A protein surface that mixes oily rings with charged side chains asks two things of a binder. The rings need close nonpolar cover, while the charges nearby must either stay wet or find a partner worth giving up water for. The site here, on a bacterial YkuD domain-containing protein, is such a surface, built mostly from loops. The binder is a 115-residue nanobody.

Target sequence: MGYDIHITRKPFYFDETGEEISLDEWKEFVHQDSEMRLDNFAEVQVNNGQILHLESEGLAVWIAYSKHGLNTNMAWFSWSNGCIHVKNPDHEILKKMWCIAQRLSADVQGDEGEFYDVNGNVVE

Starting nanobody: QVQLVESGGALVQPGGSLRLSCAASGFTVRNRVLRWYRQAPGKEREWVAGMGGPFSRTSYEDSVKGRFTISRDDARNTVYLQMNSLKPEDTAVYYCNVIKGGDYWGQGTQVTVSS

Predicted complex (target, then binder):
């Protein structure tokens, strides 16, 4: 279990109610952003050498991430419950998240309810 | 020490208005997840409104949308719920809530809407 950061229009990302970023809206955003690729799935290699294919509608990759493809690094942006989620983002990814949030009229919020600014830092 | 104290609950007629206050101490309300909940007799506590983020985004339960407004006064460190066009079904104890690592709650203030 890592620490996740969210792009959300809800005051708290975990709430089942509140203004959502729809799946269609997210897909359209990803299509229009030349730095993003919409995959709708992930593939990972498991210990027995097989490729595990995991369907996830709305799953996107930020392909302009500086570590993209290095040691199998992927900056995955998943969609669920009207929000976008990124697992354990570094500061570079947090800055991209903030830029996406501005274009979607949303905020960047951590698992514990804190908000992040343009520099990827917690807003005090 | 996080503390929330609600006030302003009263008996009002249907169609009336009321403003609830939630005085906060031990933290600043700016840039926090702030919420109002309510609990009618014999019912579970239900979410009413929320506010959060550097741009003060708000959200409302469908039955209160357009009638209730959540707001905050950073200088007074206080959260408000403006309730207009009140209906008997709005009768409940209203609770203020903040997310700061976990949930923190006030003791509640009674709102009664009765003809």
């Amino acid at each position: 279990m890592g620490y996740d950061i969210h792009i959300t229009r809800k005051p708290f990302y975990f709430d089942e109610t509140g203004e959502e970023i729809s799946l269609d809206e997210w897909k359209e955003f990803v299509h229009q952003d030349s730095e993003m690729r919409l995959d709708n799935f992930a593939e990972v290699q498991v210990n027995n050498g097989q490729i595990l294919h995991l369907e996830s509608e709305g799953l996107a990759v930020w392909i302009a991430y500086s570590k993209h493809g290095l040691n199998t690094n992927m900056a995955w942006f998943s969609w669920s419950n009207g929000c976008i989620h990124v697992k354990n983002p570094d500061h570079e990814i947090l800055k991209k998240m903030w830029c996406i949030a501005q274009r979607l009229s949303a905020d960047v919020q951590g698992d514990e309810g804190e908000f992040y600014d343009v520099n990827g830092n917690v807003v005090e | 020490q996080v503390q929330l104290v609600e006030s302003g609950g009263a008996l009002v007629q249907p169609g009336g208005s009321l403003r609830l206050s939630c005085a906060a101490s031990g933290f600043t309300v700016r840039n926090r997840v702030l919420r109002w909940y309510r609990q009618a007799p014999g019912k579970e506590r239900e979410w009413v409104a929320g506010m959060g983020g550097p741009f003060s985004r708000t959200s409302y339960e469908d039955s209160v949308k357009g009638r209730f407004t959540i707001s905050r006064d950073d200088a007074r460190n206080t959260v408000y719920l403006q309730m207009n066009s009140l209906k008997p079904e709005d009768t409940a104890v209203y609770y203020c809530n903040v997310i700061k690592g976990g949930d923190y709650w006030g003791q509640g203030t009674q709102v009664t809407v009765s003809s």

Every structure and outcome here reflects a computed view of the interface, not a lab measurement. Residues are numbered sequentially along each chain, not by an antibody scheme. Mutations are always in the binder, and each design is built on and compared with the best so far, called the parent.

At the start, the binder's Val33, Pro54, Ser59 and Ile99 between them cover the target's Pro11, Phe12 and Phe115. Binder Arg57 forms a salt bridge with target Asp107, and binder Arg35 another with target Asp15. The binder's Asn31 hydrogen-bonds to the backbone of the target's last residue, Glu124.

The first design, R35W in CDR1, is predicted to impair binding. Tryptophan offers a broad ring but no positive charge, so it cannot replace the arginine's salt bridge with target Asp15. Either the lost charge or the added bulk could be responsible, and the mutant has no reliable pose to tell them apart.

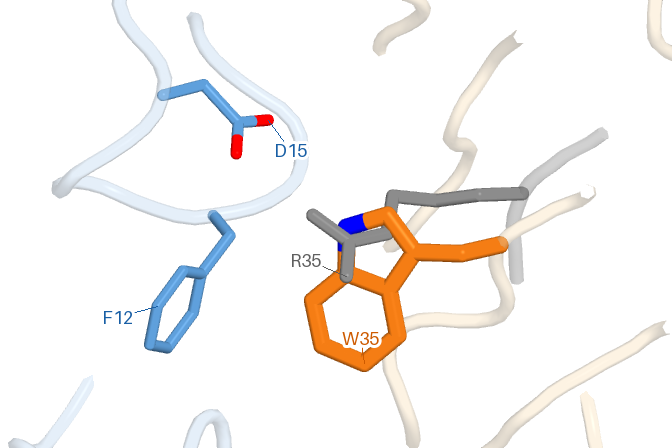
R35W beside target Phe12 and Asp15, with the old side chain in gray, the new one in orange and target residues in blue. Each close-up shows one of several predicted models, with close polar atoms joined by dashes; the text follows the consensus of the predictions, so the two can differ.

Combining G52L, R57K and G101D is predicted to impair binding severely. In the parent, Gly52 of CDR2 grazes target Pro11, Asp107 and Phe115, and Gly101 of CDR3 lies near target Glu112. Leucine could crowd the first spot and aspartate could be repelled at the second, while lysine keeps Arg57's charge with fewer hydrogen-bond donors. The complex is too uncertain to single out a cause.

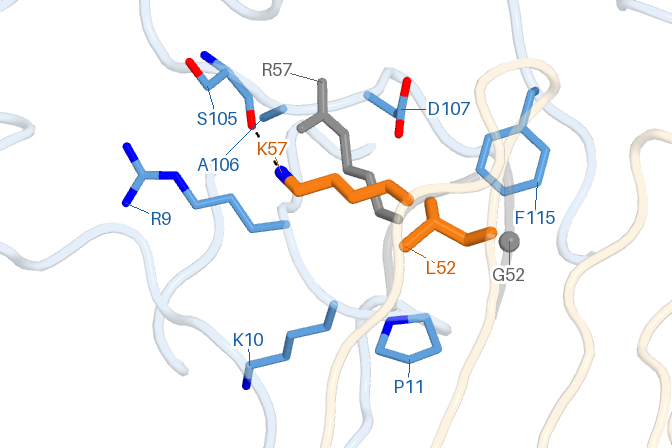
R57K and G52L near target Arg9, Pro11, Asp107 and Phe115.

With G50K, P54R and R57I, all in CDR2, predicted binding falls sharply. Isoleucine cannot reproduce Arg57's salt bridge or its hydrogen bonds to the backbone of target Ser105 and Ala106. The other mutations bring long, charged chains to positions facing the target's nonpolar Pro11 and Phe115. Any of these might explain why no dependable arrangement emerges.

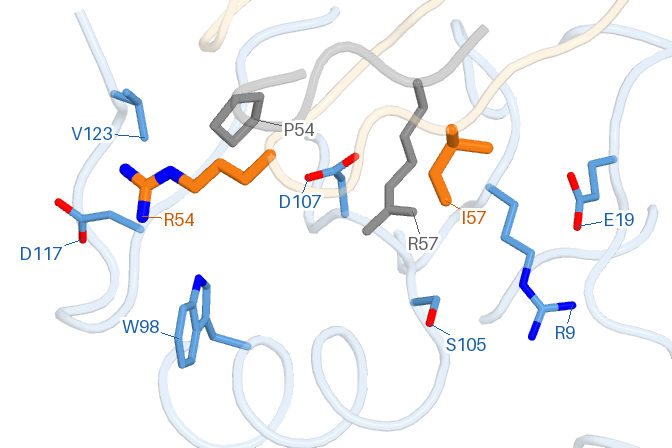
R57I and P54R among target residues including Arg9, Ser105, Asp107 and Val123.

R32Q, R35W and S59N together are expected to impair binding badly. The bridge to target Asp15 again loses its arginine, binder Arg32 had only brushed target Phe115, and asparagine enlarges the side chain resting on target Pro11. The new contacts cannot be placed, so each mutation's share is unknown.

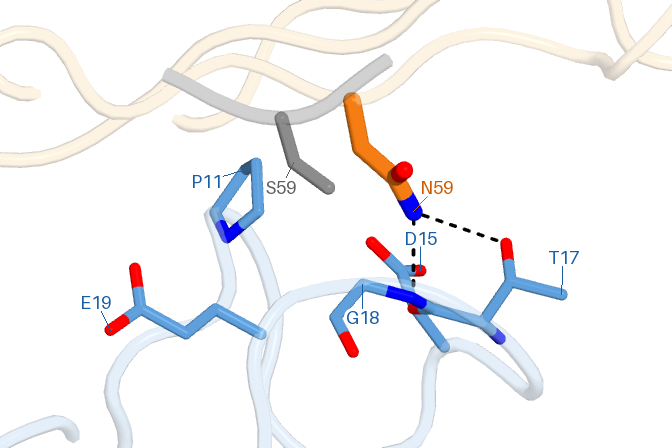
S59N with target Pro11, Asp15, Thr17, Gly18 and Glu19.

G52K on its own greatly impairs predicted binding. Glycine touches the target only lightly, yet replacing it leaves the nanobody without a well-defined placement. A plausible reading is that having no side chain lets CDR2 lie close to target Pro11 and Phe115, or lets its backbone bend as needed. Light contact need not mean spare room.

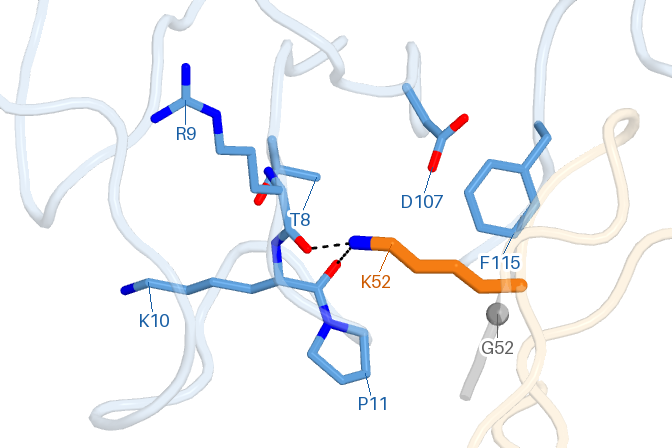
G52K near target Lys10, Pro11, Asp107 and Phe115.

The design carrying G52P, P54M and S59L shows a large predicted loss of binding. It adds a backbone constraint at 52, removes the proline that sits against target Phe115, and puts a branched chain where serine meets target Pro11. CDR2 may be reshaped, though there is no trustworthy structure to confirm it.

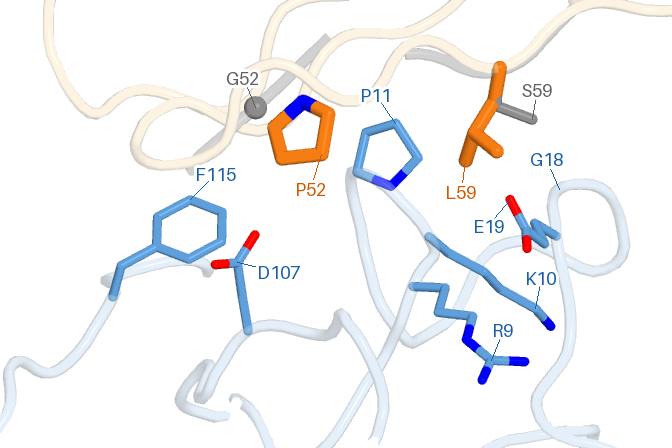
S59L and G52P laid onto the parent's pose, near target Pro11, Glu19, Asp107 and Phe115.

A single mutation, S59K, is predicted to impair binding heavily. Serine fits against the ring of target Pro11, whereas the lysine version finds no settled position on the target. This suggests that the spot cannot accommodate lysine's length, its charge, or both.

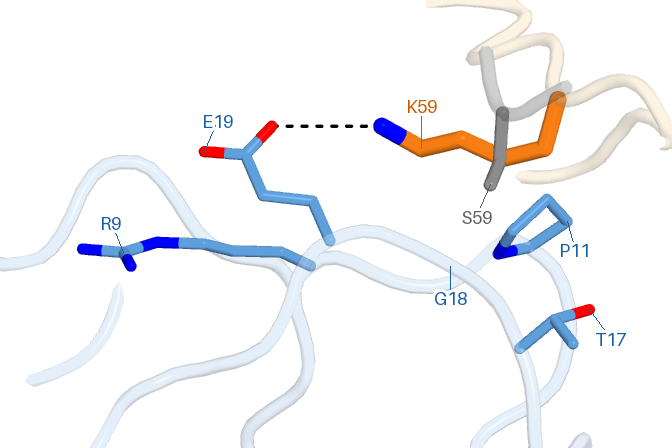
S59K beside target Arg9, Pro11, Thr17 and Glu19.

The combination of S56G, R57K and S59A is predicted to improve binding greatly. Lys57 still lies against target Arg9 and hydrogen-bonds to the Ser105 backbone, but its salt bridge goes to target Glu19, where arginine's went to Asp107. Ala59 keeps the contact with target Pro11, plausibly suiting that ring better without serine's hydroxyl. Position 56 has no lasting target contact before or after, so glycine may act through loop shape.

Elsewhere, binder Asn31 gains packing with target Glu124, and binder Phe55 with target Ala106. No one mutation can claim the gain, and all three carry forward in the new parent.

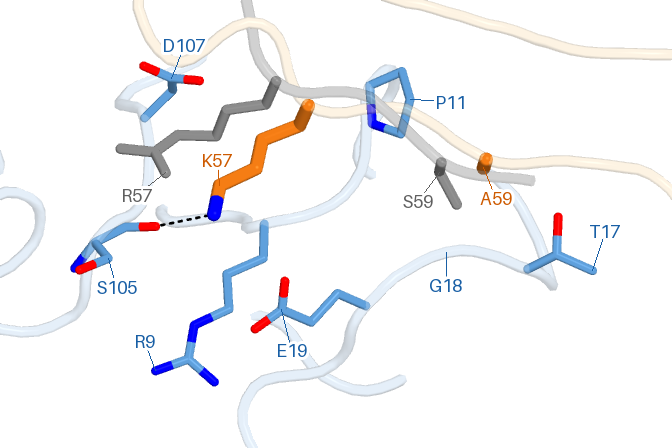
R57K and S59A with target Arg9, Pro11, Glu19, Ser105 and Asp107.

Adding G52Q to this parent is expected to impair binding severely. Glycine's close approach to target Pro11, Asp107 and Phe115 gives way to an ill-defined complex. Because glutamine is neutral, charge alone cannot explain the trouble at 52; lack of space or backbone geometry fits both this result and the lysine one.

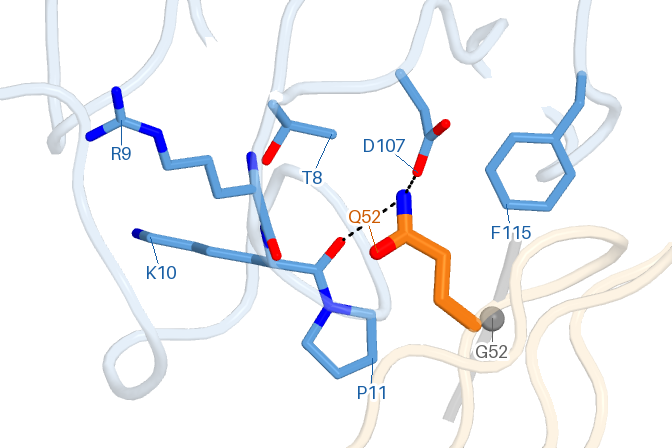
G52Q near target Arg9, Pro11, Asp107 and Phe115.

F55R, in CDR2, is predicted to improve binding. Phenylalanine lay across target Ser105, Ala106 and Asp107. Arginine preserves that packing and adds hydrogen bonds to target Gln102 and the Ala106 backbone, plus a salt bridge with Asp107. This polar stretch seems to reward a side chain that can both cover it and donate hydrogen bonds, and Asp107 regains the positive partner it lost when position 57 changed. Arg55 joins the parent.

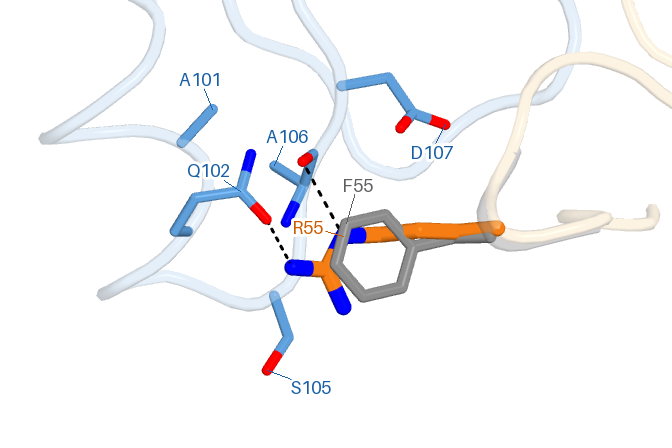
F55R beside target Gln102, Ser105, Ala106 and Asp107.

Predicted binding drops steeply with G52F, P54L and R55K. A large ring replaces the sensitive glycine, leucine replaces the proline on target Phe115, and a single amine stands in for the forked arginine tip at target Gln102 and Asp107. No clear pose results. The single mutations at 52 make G52F a likely contributor, without clearing the others.

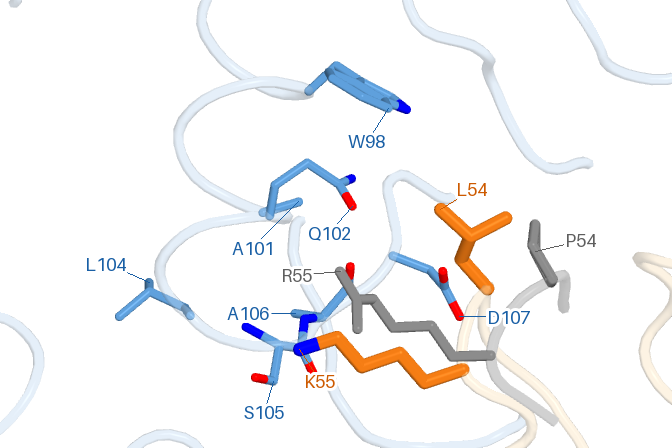
R55K and P54L laid onto the parent's pose, near target Trp98, Gln102, Ala106 and Asp107.

G52L, A59S and I99K are together predicted to impair binding by a wide margin. Besides filling in position 52, the design restores the hydroxyl next to target Pro11 and puts a charge where CDR3's isoleucine covered target Phe12. That looks like a poor trade over nonpolar rings, but the new interface is too uncertain to inspect.

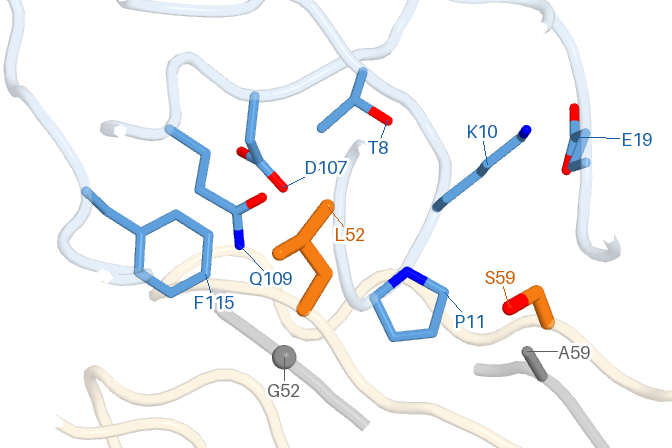
G52L and A59S with target Pro11, Glu19, Asp107 and Phe115.

For G53T, T58L and A59I, the prediction is much weaker binding. In the parent, Gly53 skims target Asp107 and Phe115, Thr58 skims target Pro11 and Gly18, and Ala59 rests on that same proline. Every replacement is larger, so crowding along CDR2 is a reasonable guess for why the nanobody no longer seats convincingly.

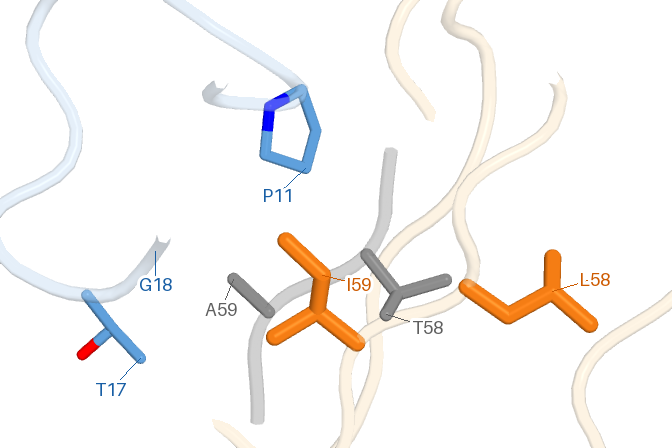
A59I and T58L beside target Pro11, Thr17 and Gly18.

A design with T28N, G52R and P54T strongly impairs computed binding. Binder Thr28 is peripheral, just reaching target Glu124, while the other two positions face target Phe115. Arginine at 52 might seem a natural partner for nearby target Asp107, but no credible complex forms. Opposite charges help only if the side chain fits.

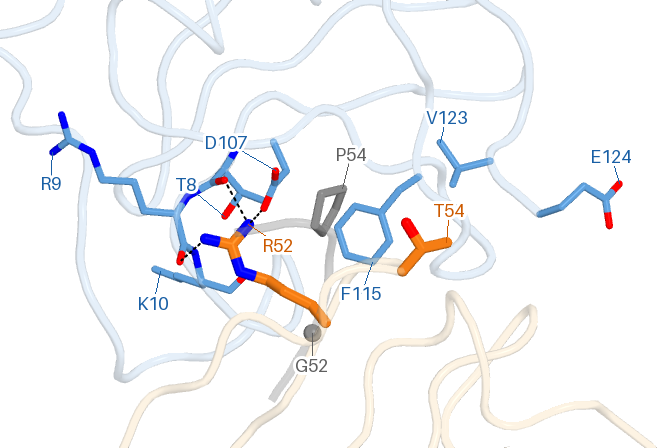
G52R and P54T near target Arg9, Asp107, Phe115 and Val123.

M51L, P54Y and R55K as a set are predicted to impair binding substantially. Here the contacts can be read. Leu51 grazes target Pro11 as methionine did, and Tyr54 reaches target Val123 as well as Phe115. Lys55 retains the hydrogen bonds and salt bridge but stops packing against target Ser105 and Ala106.

Binder Lys57 loses its bridge to target Glu19, while binder Arg35 and Trp47 recover contacts with target Asp15 and Thr17 that the parent lacks. The losses may outweigh the gains, but the contacts do not readily explain so large a drop.

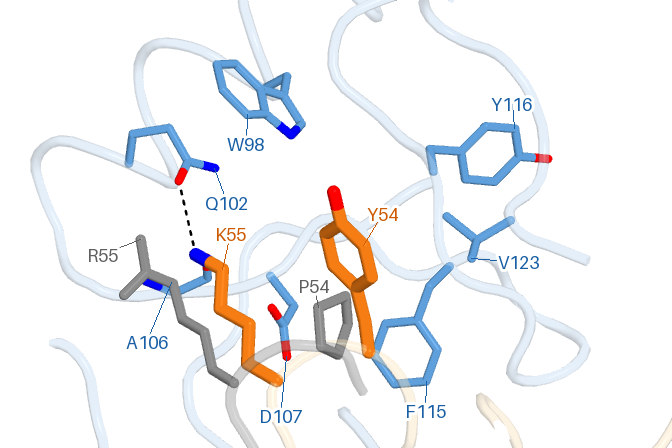
R55K and P54Y with target Gln102, Asp107, Phe115 and Val123.

Making G52S, P54K and G101D is expected to impair binding greatly. Serine is a modest addition at 52, but lysine brings charge to the contact with target Phe115, and aspartate sets one acid near another, target Glu112. With the pose unresolved and three changes at once, this does not show whether serine alone would be tolerated.

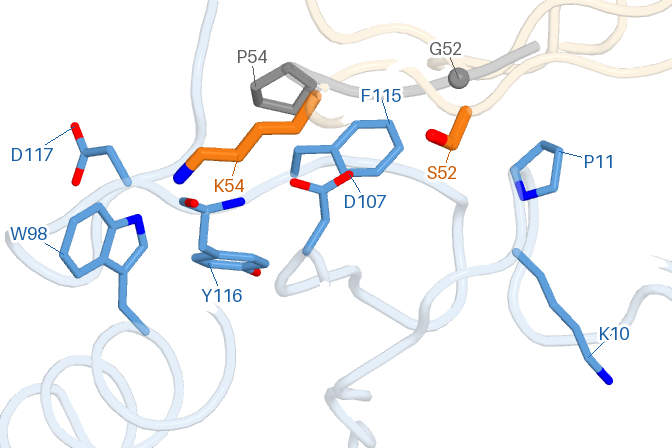
G52S and P54K laid onto the parent's pose, near target Pro11, Asp107 and Phe115.

With V33I, G53M and R55K, modelled binding is far weaker. Binder Val33 nestles among target Pro11, Phe12 and Phe115, where even one more carbon might be awkward. Methionine adds bulk close to target Asp107 and Phe115, and lysine again replaces Arg55. The prediction yields no firm placement, so the cause stays open.

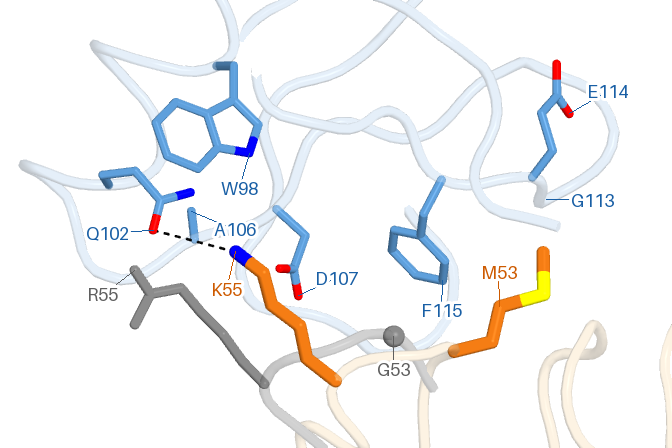
R55K and G53M near target Gln102, Ala106, Asp107 and Phe115.

The best design overall carries F55R, S56G, R57K and S59A, all in CDR2. It is predicted to bind far better than the starting nanobody, with moderate confidence in the modelled interface.

Final nanobody: QVQLVESGGALVQPGGSLRLSCAASGFTVRNRVLRWYRQAPGKEREWVAGMGGPRGKTAYEDSVKGRFTISRDDARNTVYLQMNSLKPEDTAVYYCNVIKGGDYWGQGTQVTVSS

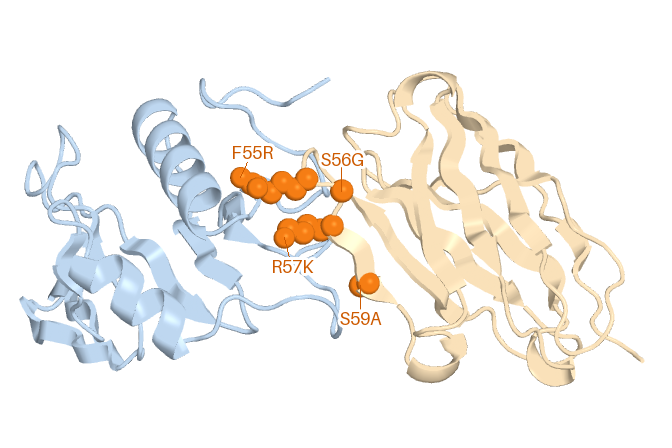
The whole final complex, with the target in pale blue, the binder in pale orange and side chains that differ from the start as orange spheres.

Against this target, the predictions favor compact nonpolar side chains over the rings. On the binder, these are Val33 on target Pro11, Phe12 and Phe115, Pro54 on Phe115, Ala59 on Pro11, and Ile99 on Phe12. Polar partners surround them: binder Arg55 engages target Gln102, Ala106 and Asp107, binder Lys57 reaches target Glu19 and the Ser105 backbone, and binder Asn31 holds the target's C-terminal end. Only arginine at 55 shows a benefit in isolation; Gly56, Lys57 and Ala59 are supported as a group.

The clearest things to avoid are a long side chain in place of binder Gly52, lysine at 59 and tryptophan at 35. Changes to binder Val33, Gly53, Pro54 and Ile99 also fare poorly, though only ever in combination with other mutations. Overall, the predictions favor a CDR2 that stays small where it passes close to the target, with its long, positive side chains at 55 and 57, within reach of the target's acids.